Editing a minibinder against a Micromonospora GntR-family regulatory protein

Target: MPTAPAPYKVIANDFTAKIKSGELKPGDKLPSTRQIADQYSVSMNTAYRAMSLLHDRELITGQPGRGTYVAQPSTQ

Starting binder: DLDRLEKMLESGKISEEEEEYFEQEMILFYRYIDLLIKDPKKAAKALEKKISKRELRVYAEAIIFIVEKEGGADDPELDKKMLAAAKELLKLAA

Predicted structure:
Amino acid sequence: MPTAPAPYKVIANDFTAKIKSGELKPGDKLPSTRQIADQYSVSMNTAYRAMSLLHDRELITGQPGRGTYVAQPSTQ
Amino acid sequence: DLDRLEKMLESGKISEEEEEYFEQEMILFYRYIDLLIKDPKKAAKALEKKISKRELRVYAEAIIFIVEKEGGADDPELDKKMLAAAKELLKLAA
Repeated sequence: MPTAPAPYKVIANDFTAKIKSGELKPGDKLPSTRQIADQYSVSMNTAYRAMSLLHDRELITGQPGRGTYVAQPSTQ
Repeated sequence: DLDRLEKMLESGKISEEEEEYFEQEMILFYRYIDLLIKDPKKAAKALEKKISKRELRVYAEAIIFIVEKEGGADDPELDKKMLAAAKELLKLAA
């Protein structure tokens, strides 16, 4: 019996779609991990895992204390 | 830096500002979850070359704090995986 996808994957897929469609553009600031948890009504643990998946997809980047941003497209 | 996070973990409270400060480091650290569960010895070798034992302990304790204080019923399987991974990190840091 199939199960629903994990909440962190749903969130990561949602942001992936927004980035690939251009709704979120390179250099746009993403909500913080806590703001994502609040917006999706999930735990911080789930929000962190979603953000880590987006980073693995090379879709986001950031610096400590400066926030998370849509990454520039990979070129070479 | 680690001193700030370590003091906050000792107090039992991590503010939103402290989480935001370490957010990028935590996001990068969360990526090792599947490897830590699947192959803890391989993960240990990879992590020991990249970060100090103090850093391993502090980040493992931060993960435990996040799961235990700010985890939830929305993904209990993820909560269990994160706690197991954090415990493996504490063994590496010992």

Nothing here is measured in a lab: every structure and outcome is a computed prediction.

Problem: In the binder, E16 lies against target R34, Y21 makes a backbone hydrogen bond with target G65, and Y30 hydrogen-bonds to target N45. What does E16->D + Y21->F + Y30->F do?

Solution: It ranks lower than the start, which remains the incumbent. D16 and F21 make little contact. F30 still rests on target Y48 and R49 but lacks the hydroxyl that bonded N45, a possible cost.

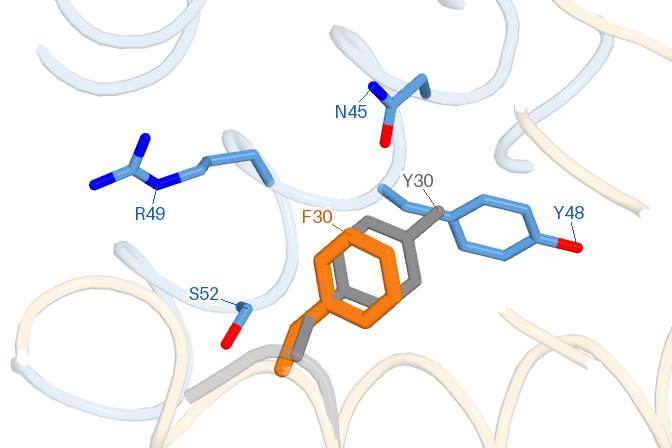
Y30->F near target N45, Y48, R49 and S52, with the old side chain gray, the new one orange and target residues blue. Throughout, dashed lines are the polar contacts of just the one model drawn; the text counts only contacts that most of the models share.

Problem: Binder E23 hydrogen-bonds to target T33, and M26 touches target Y48. How does E16->D + E23->N + M26->Y fare?

Solution: The trial ranks lower. Y26 keeps the Y48 contact and D16 is again unengaged. The shorter N23 bonds to Y48 instead of T33, suggesting that glutamate's reach and charge suit T33 better.

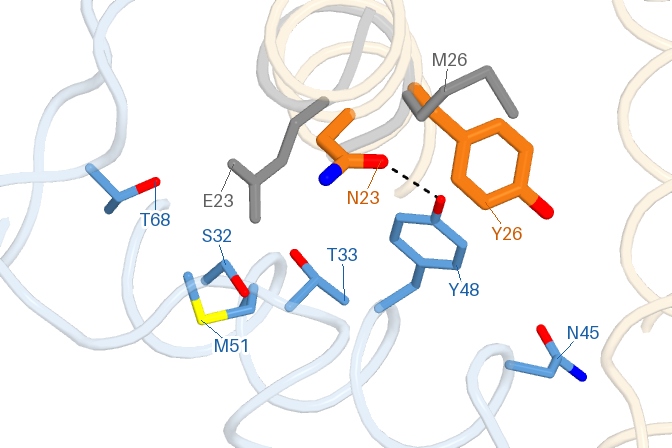
E23->N + M26->Y near target T33 and Y48.

Problem: Binder Q24 lies along target G62 and Q63 and bonds to T68, while binder D34 pairs with target R49. What follows from E23->T + Q24->N + D34->E?

Solution: This also ranks below the incumbent. E34 preserves the salt bridge, but T23 only grazes T33 and N24 keeps just G62. Both are probably too short for their former hydrogen bonds.

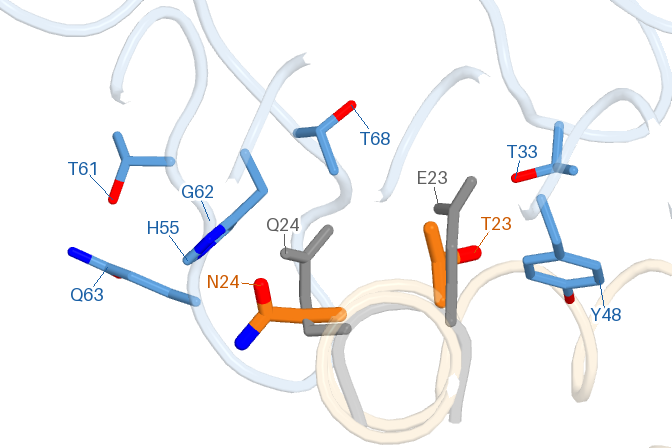
Q24->N + E23->T near target T33, G62, Q63 and T68.

Problem: Binder E70 pairs with target R34 and touches M44, and binder D74 bonds to target S43 and T46. What about E23->L + E70->W + D74->T?

Solution: A lower rank results. L23 settles on target Y48, W70 stays on M44, and T74 retains a bond to S43's backbone. Neither hydrophobic replacement can reproduce glutamate's bonds to T33 or R34, which may explain the drop.

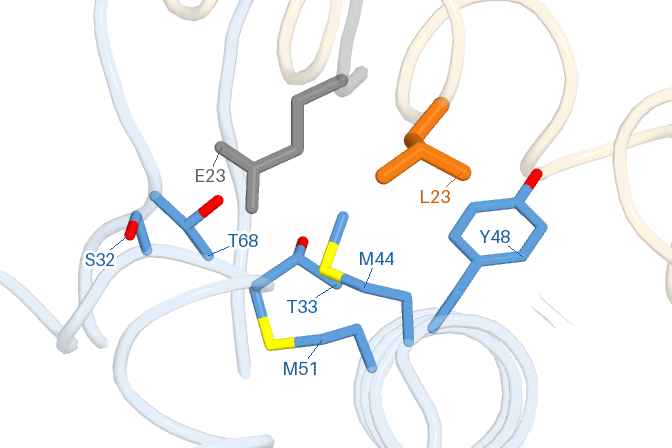
E23->L near target T33 and Y48.

Problem: With binder E16 on target R34 and binder D74 bonded to target S43 and T46, what does E16->K + D74->N do?

Solution: It ranks higher and becomes the incumbent. Neither new residue holds a steady contact, though binder I27 and R31 gain backbone hydrogen bonds with target S52. The contacts do not clearly explain the gain.

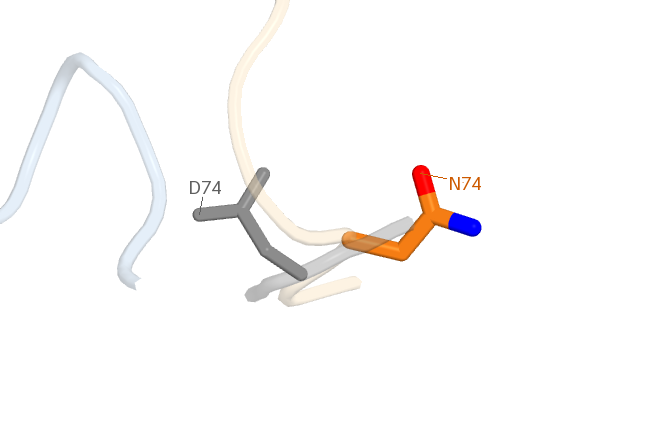
D74->N, with the old binder laid onto the new pose and no target residue close enough to draw.

Problem: Binder F22 brushes target Y48, while L78 and M82 both lie against target N45. How does F22->Q + L78->Y + M82->Q compare?

Solution: The variant ranks higher, and all three edits carry forward. Q22 has no lasting contact, Y78 rests on target R49, and Q82 hydrogen-bonds to N45. Giving that polar amide a polar partner may help, though no edit is tested alone.

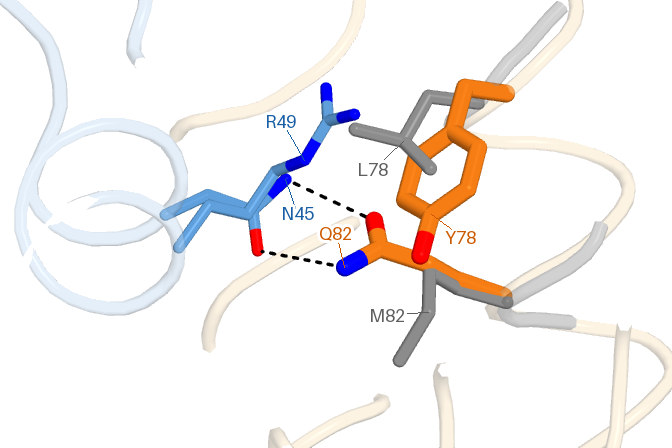
L78->Y + M82->Q near target N45 and R49, with the old binder laid onto the new pose.

Problem: Binder R31 touches target S52, bonds to H55 and forms a salt bridge with D56. Binder D79 bonds to target N45. What comes of R31->F + D79->Q?

Solution: Ranking higher, this takes over as the incumbent. F31 lies against H55 and D56, and Q79 only skims N45. Binder E23 gains a bond to target T68, and binder E70 and G71 gain backbone bonds to target N45 and S43. Aromatic packing and a better-seated backbone may outweigh the lost salt bridge.

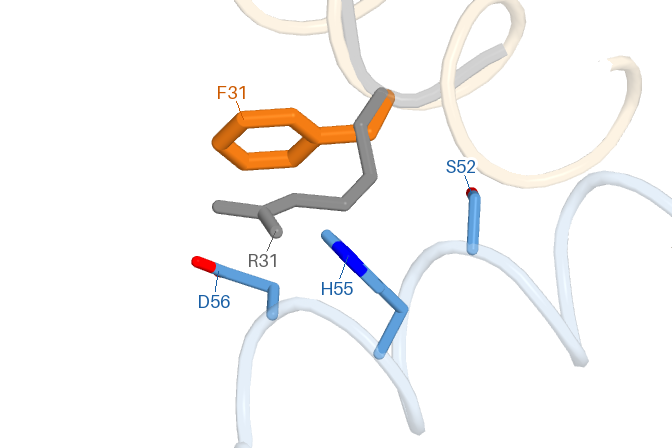
R31->F near target S52, H55 and D56.

Problem: Binder E23 now bonds to target T33 and T68, while L28 and V67 graze target H55 and N45 respectively. What does E23->R + L28->A + V67->T bring?

Solution: It ranks far lower, and no reliable binding arrangement is predicted. Arginine cannot accept hydrogen bonds as glutamate does, making position 23 a plausible culprit.

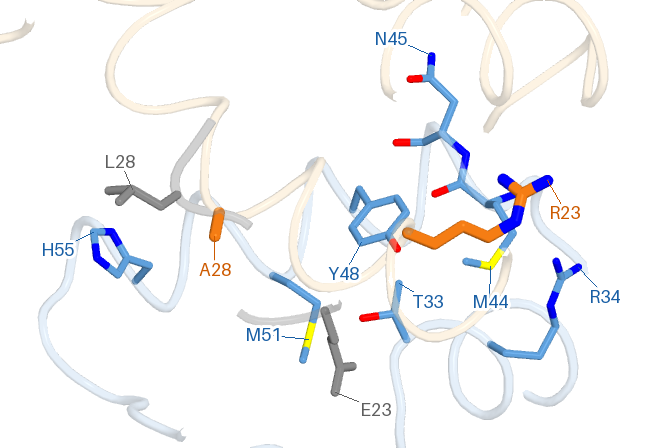
E23->R + L28->A near target T33, R34 and H55, laid onto the incumbent's pose.

Problem: Binder E19 pairs with target R34 and touches M44, G71 bonds through its backbone to target S43, and Q82 bonds to target N45. How does E19->F + G71->F + Q82->H rank?

Solution: Far lower, with the binder's placement uncertain. F19 cannot form a salt bridge, and a bulky F71 may disturb a loop shape that glycine allows.

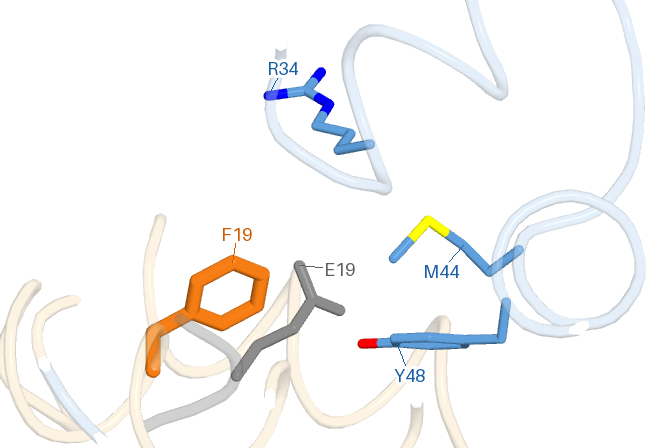
E19->F near target R34, M44 and Y48.

Problem: Binder L28 and Q79 make only glancing contact with target H55 and N45 respectively. What happens with L28->V + Q79->R?

Solution: The design ranks far below the incumbent and has no dependable docked position. Such light contacts do not explain so large a fall.

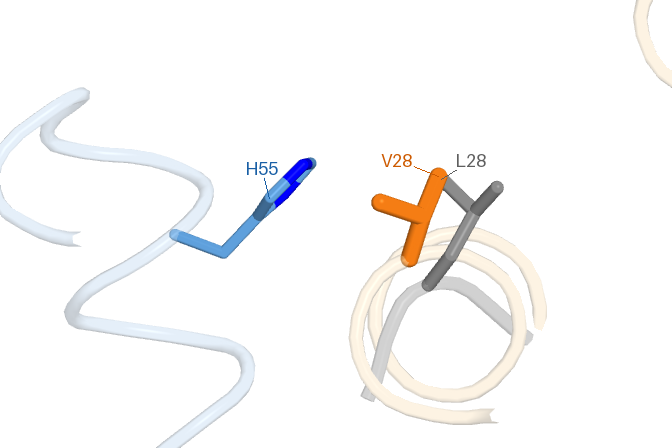
L28->V near target H55, laid onto the incumbent's pose.

Problem: Binder Q24 now bonds to target T68 and the backbone of G67, and binder N74 touches target P7. What is the effect of Q24->L + N74->M?

Solution: It ranks far lower, leaving the complex poorly defined. Leucine has no amide to make those hydrogen bonds, a likely contributor.

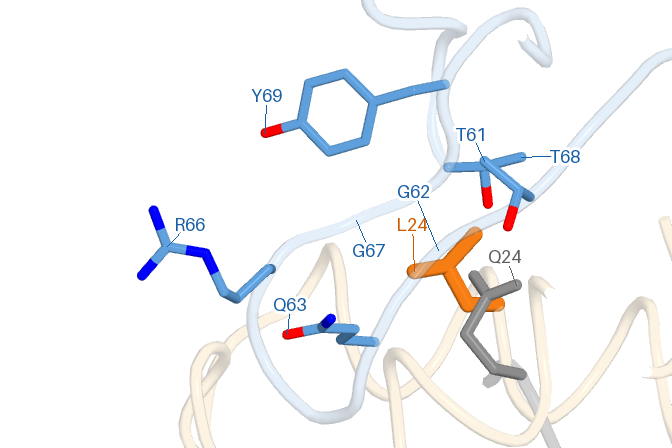
Q24->L near target G62, Q63, G67 and T68, laid onto the incumbent's pose.

Problem: Binder E19 pairs with target R34, and binder Q24 bonds to target G67 and T68. Where does E19->D + Q24->E land?

Solution: Much lower in rank. D19 keeps its charge but loses R34, apparently lacking the reach. E24 touches only target G62, perhaps because glutamate matches glutamine's shape but cannot donate a hydrogen bond.

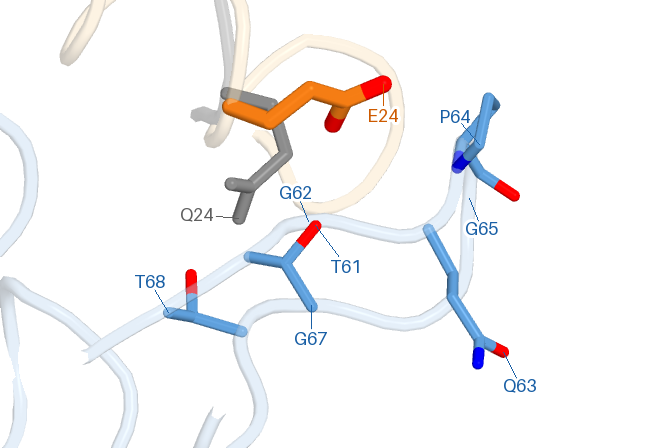
Q24->E near target G62, Q63, G67 and T68.

Problem: Binder E19, G71 and Q79 meet target R34, S43 and N45 respectively. What does E19->F + G71->H + Q79->N yield?

Solution: This trial ranks far lower. N79 bonds to N45, but F19 and H71 find no steady partner, and binder E70 loses target R34, M44 and N45. Leaving R34 without either glutamate probably contributes.

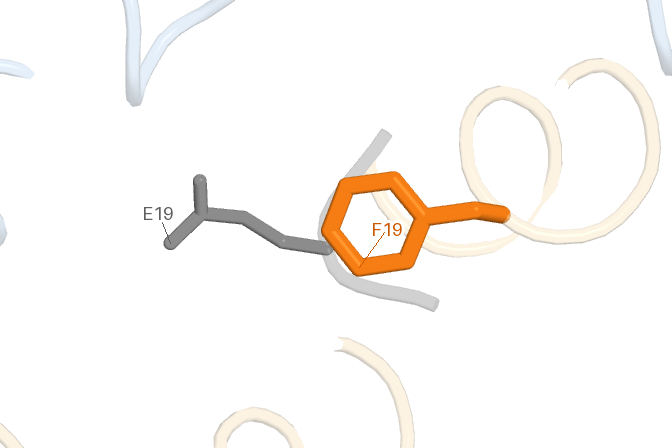
E19->F, with the old binder laid onto the new pose and no target residue close enough to draw.

Problem: Binder Q24 bonds to target G67 and T68, M26 touches target Y48, and V67 brushes target N45. How does Q24->L + M26->Y + V67->A do?

Solution: It ranks far lower, without a trustworthy predicted complex. Losing the amide at 24 is again a suspect, although Y26 also featured in an earlier decline.

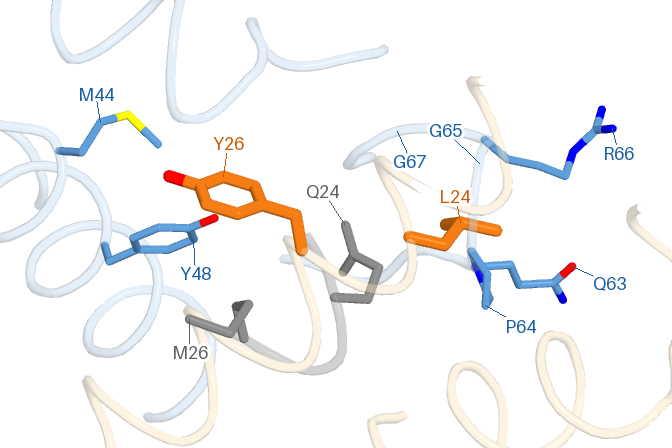
Q24->L + M26->Y near target Y48, Q63 and G67, laid onto the incumbent's pose.

Problem: Binder E23 bonds to target T33 and T68, and binder I66 sits on target M44 and N45. What about E23->H + I66->Y?

Solution: The pair ranks far lower. Y66 adds target Y48 to its contacts, but H23 merely grazes Y48, and binder E70 and G71 lose their backbone bonds to target N45 and S43. Extra packing seemingly cannot replace these hydrogen bonds.

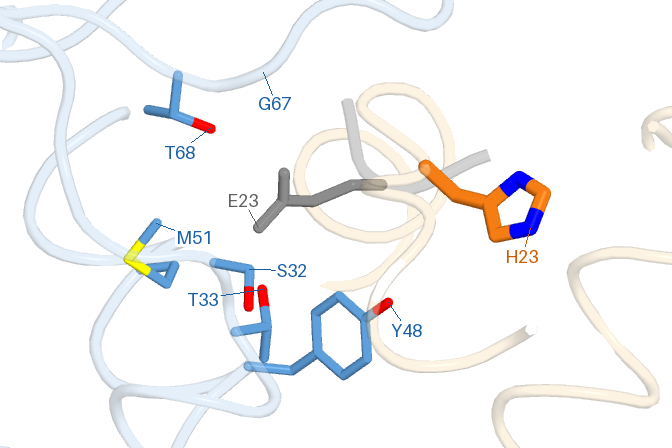
E23->H near target T33, Y48 and T68.

Problem: Binder K16 has no steady partner, Q24 bonds to target G67 and T68, and F31 covers target H55 and D56. What does K16->D + Q24->E + F31->P do?

Solution: It ranks far lower. D16 pairs with target R34, but binder E70 loses that partner. E24 keeps only target G62, and P31 touches target S52 instead of H55 and D56. Proline may also distort the binder's helix.

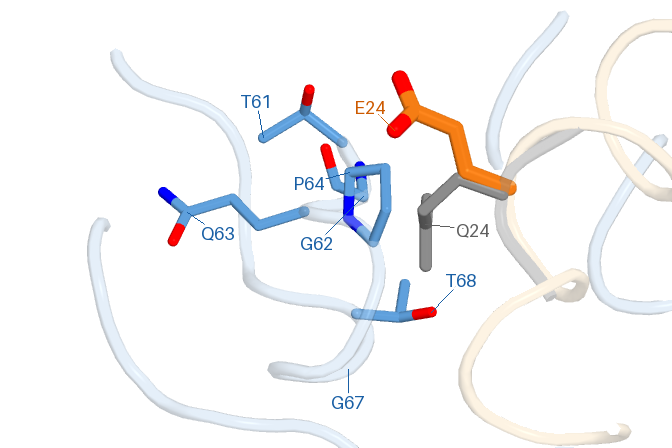
Q24->E near target G62, Q63, G67 and T68.

The best design overall carries E16->K + F22->Q + R31->F + D74->N + L78->Y + D79->Q + M82->Q. It ranks far higher than the start, with a confidently predicted interface.

Final binder: DLDRLEKMLESGKISKEEEEYQEQEMILFYFYIDLLIKDPKKAAKALEKKISKRELRVYAEAIIFIVEKEGGANDPEYQKKQLAAAKELLKLAA

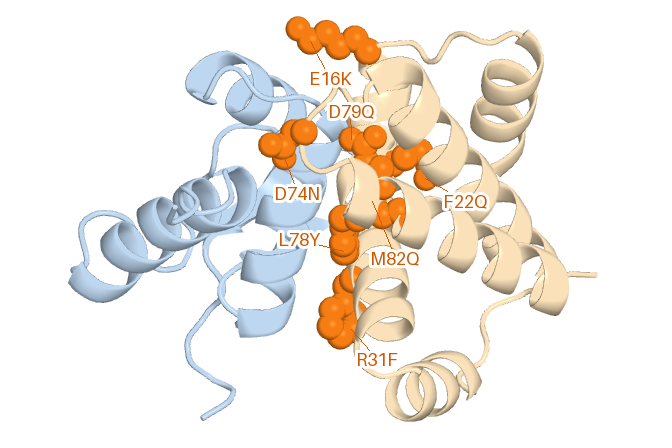
The final complex, with the target pale blue, the binder pale orange and changed side chains as orange spheres.

The predictions favor a binder with glutamate at 23 for target T33 and T68, glutamine at 24 for target G67 and T68, and glutamates at 19 and 70 for target R34. Binder M26, I27 and Y30 pack around target Y48, with an aromatic at 31 against target H55 and D56. Target N45 takes hydrogen bonds from binder Y30 and Q82 and packing from I66, while target R49 meets binder D75 and Y78.

They disfavor shortening or replacing the polar side chains at binder 19, 23 and 24, bulk in place of G71, and proline at 31. Because every trial combines edits, these preferences for individual positions remain inferences.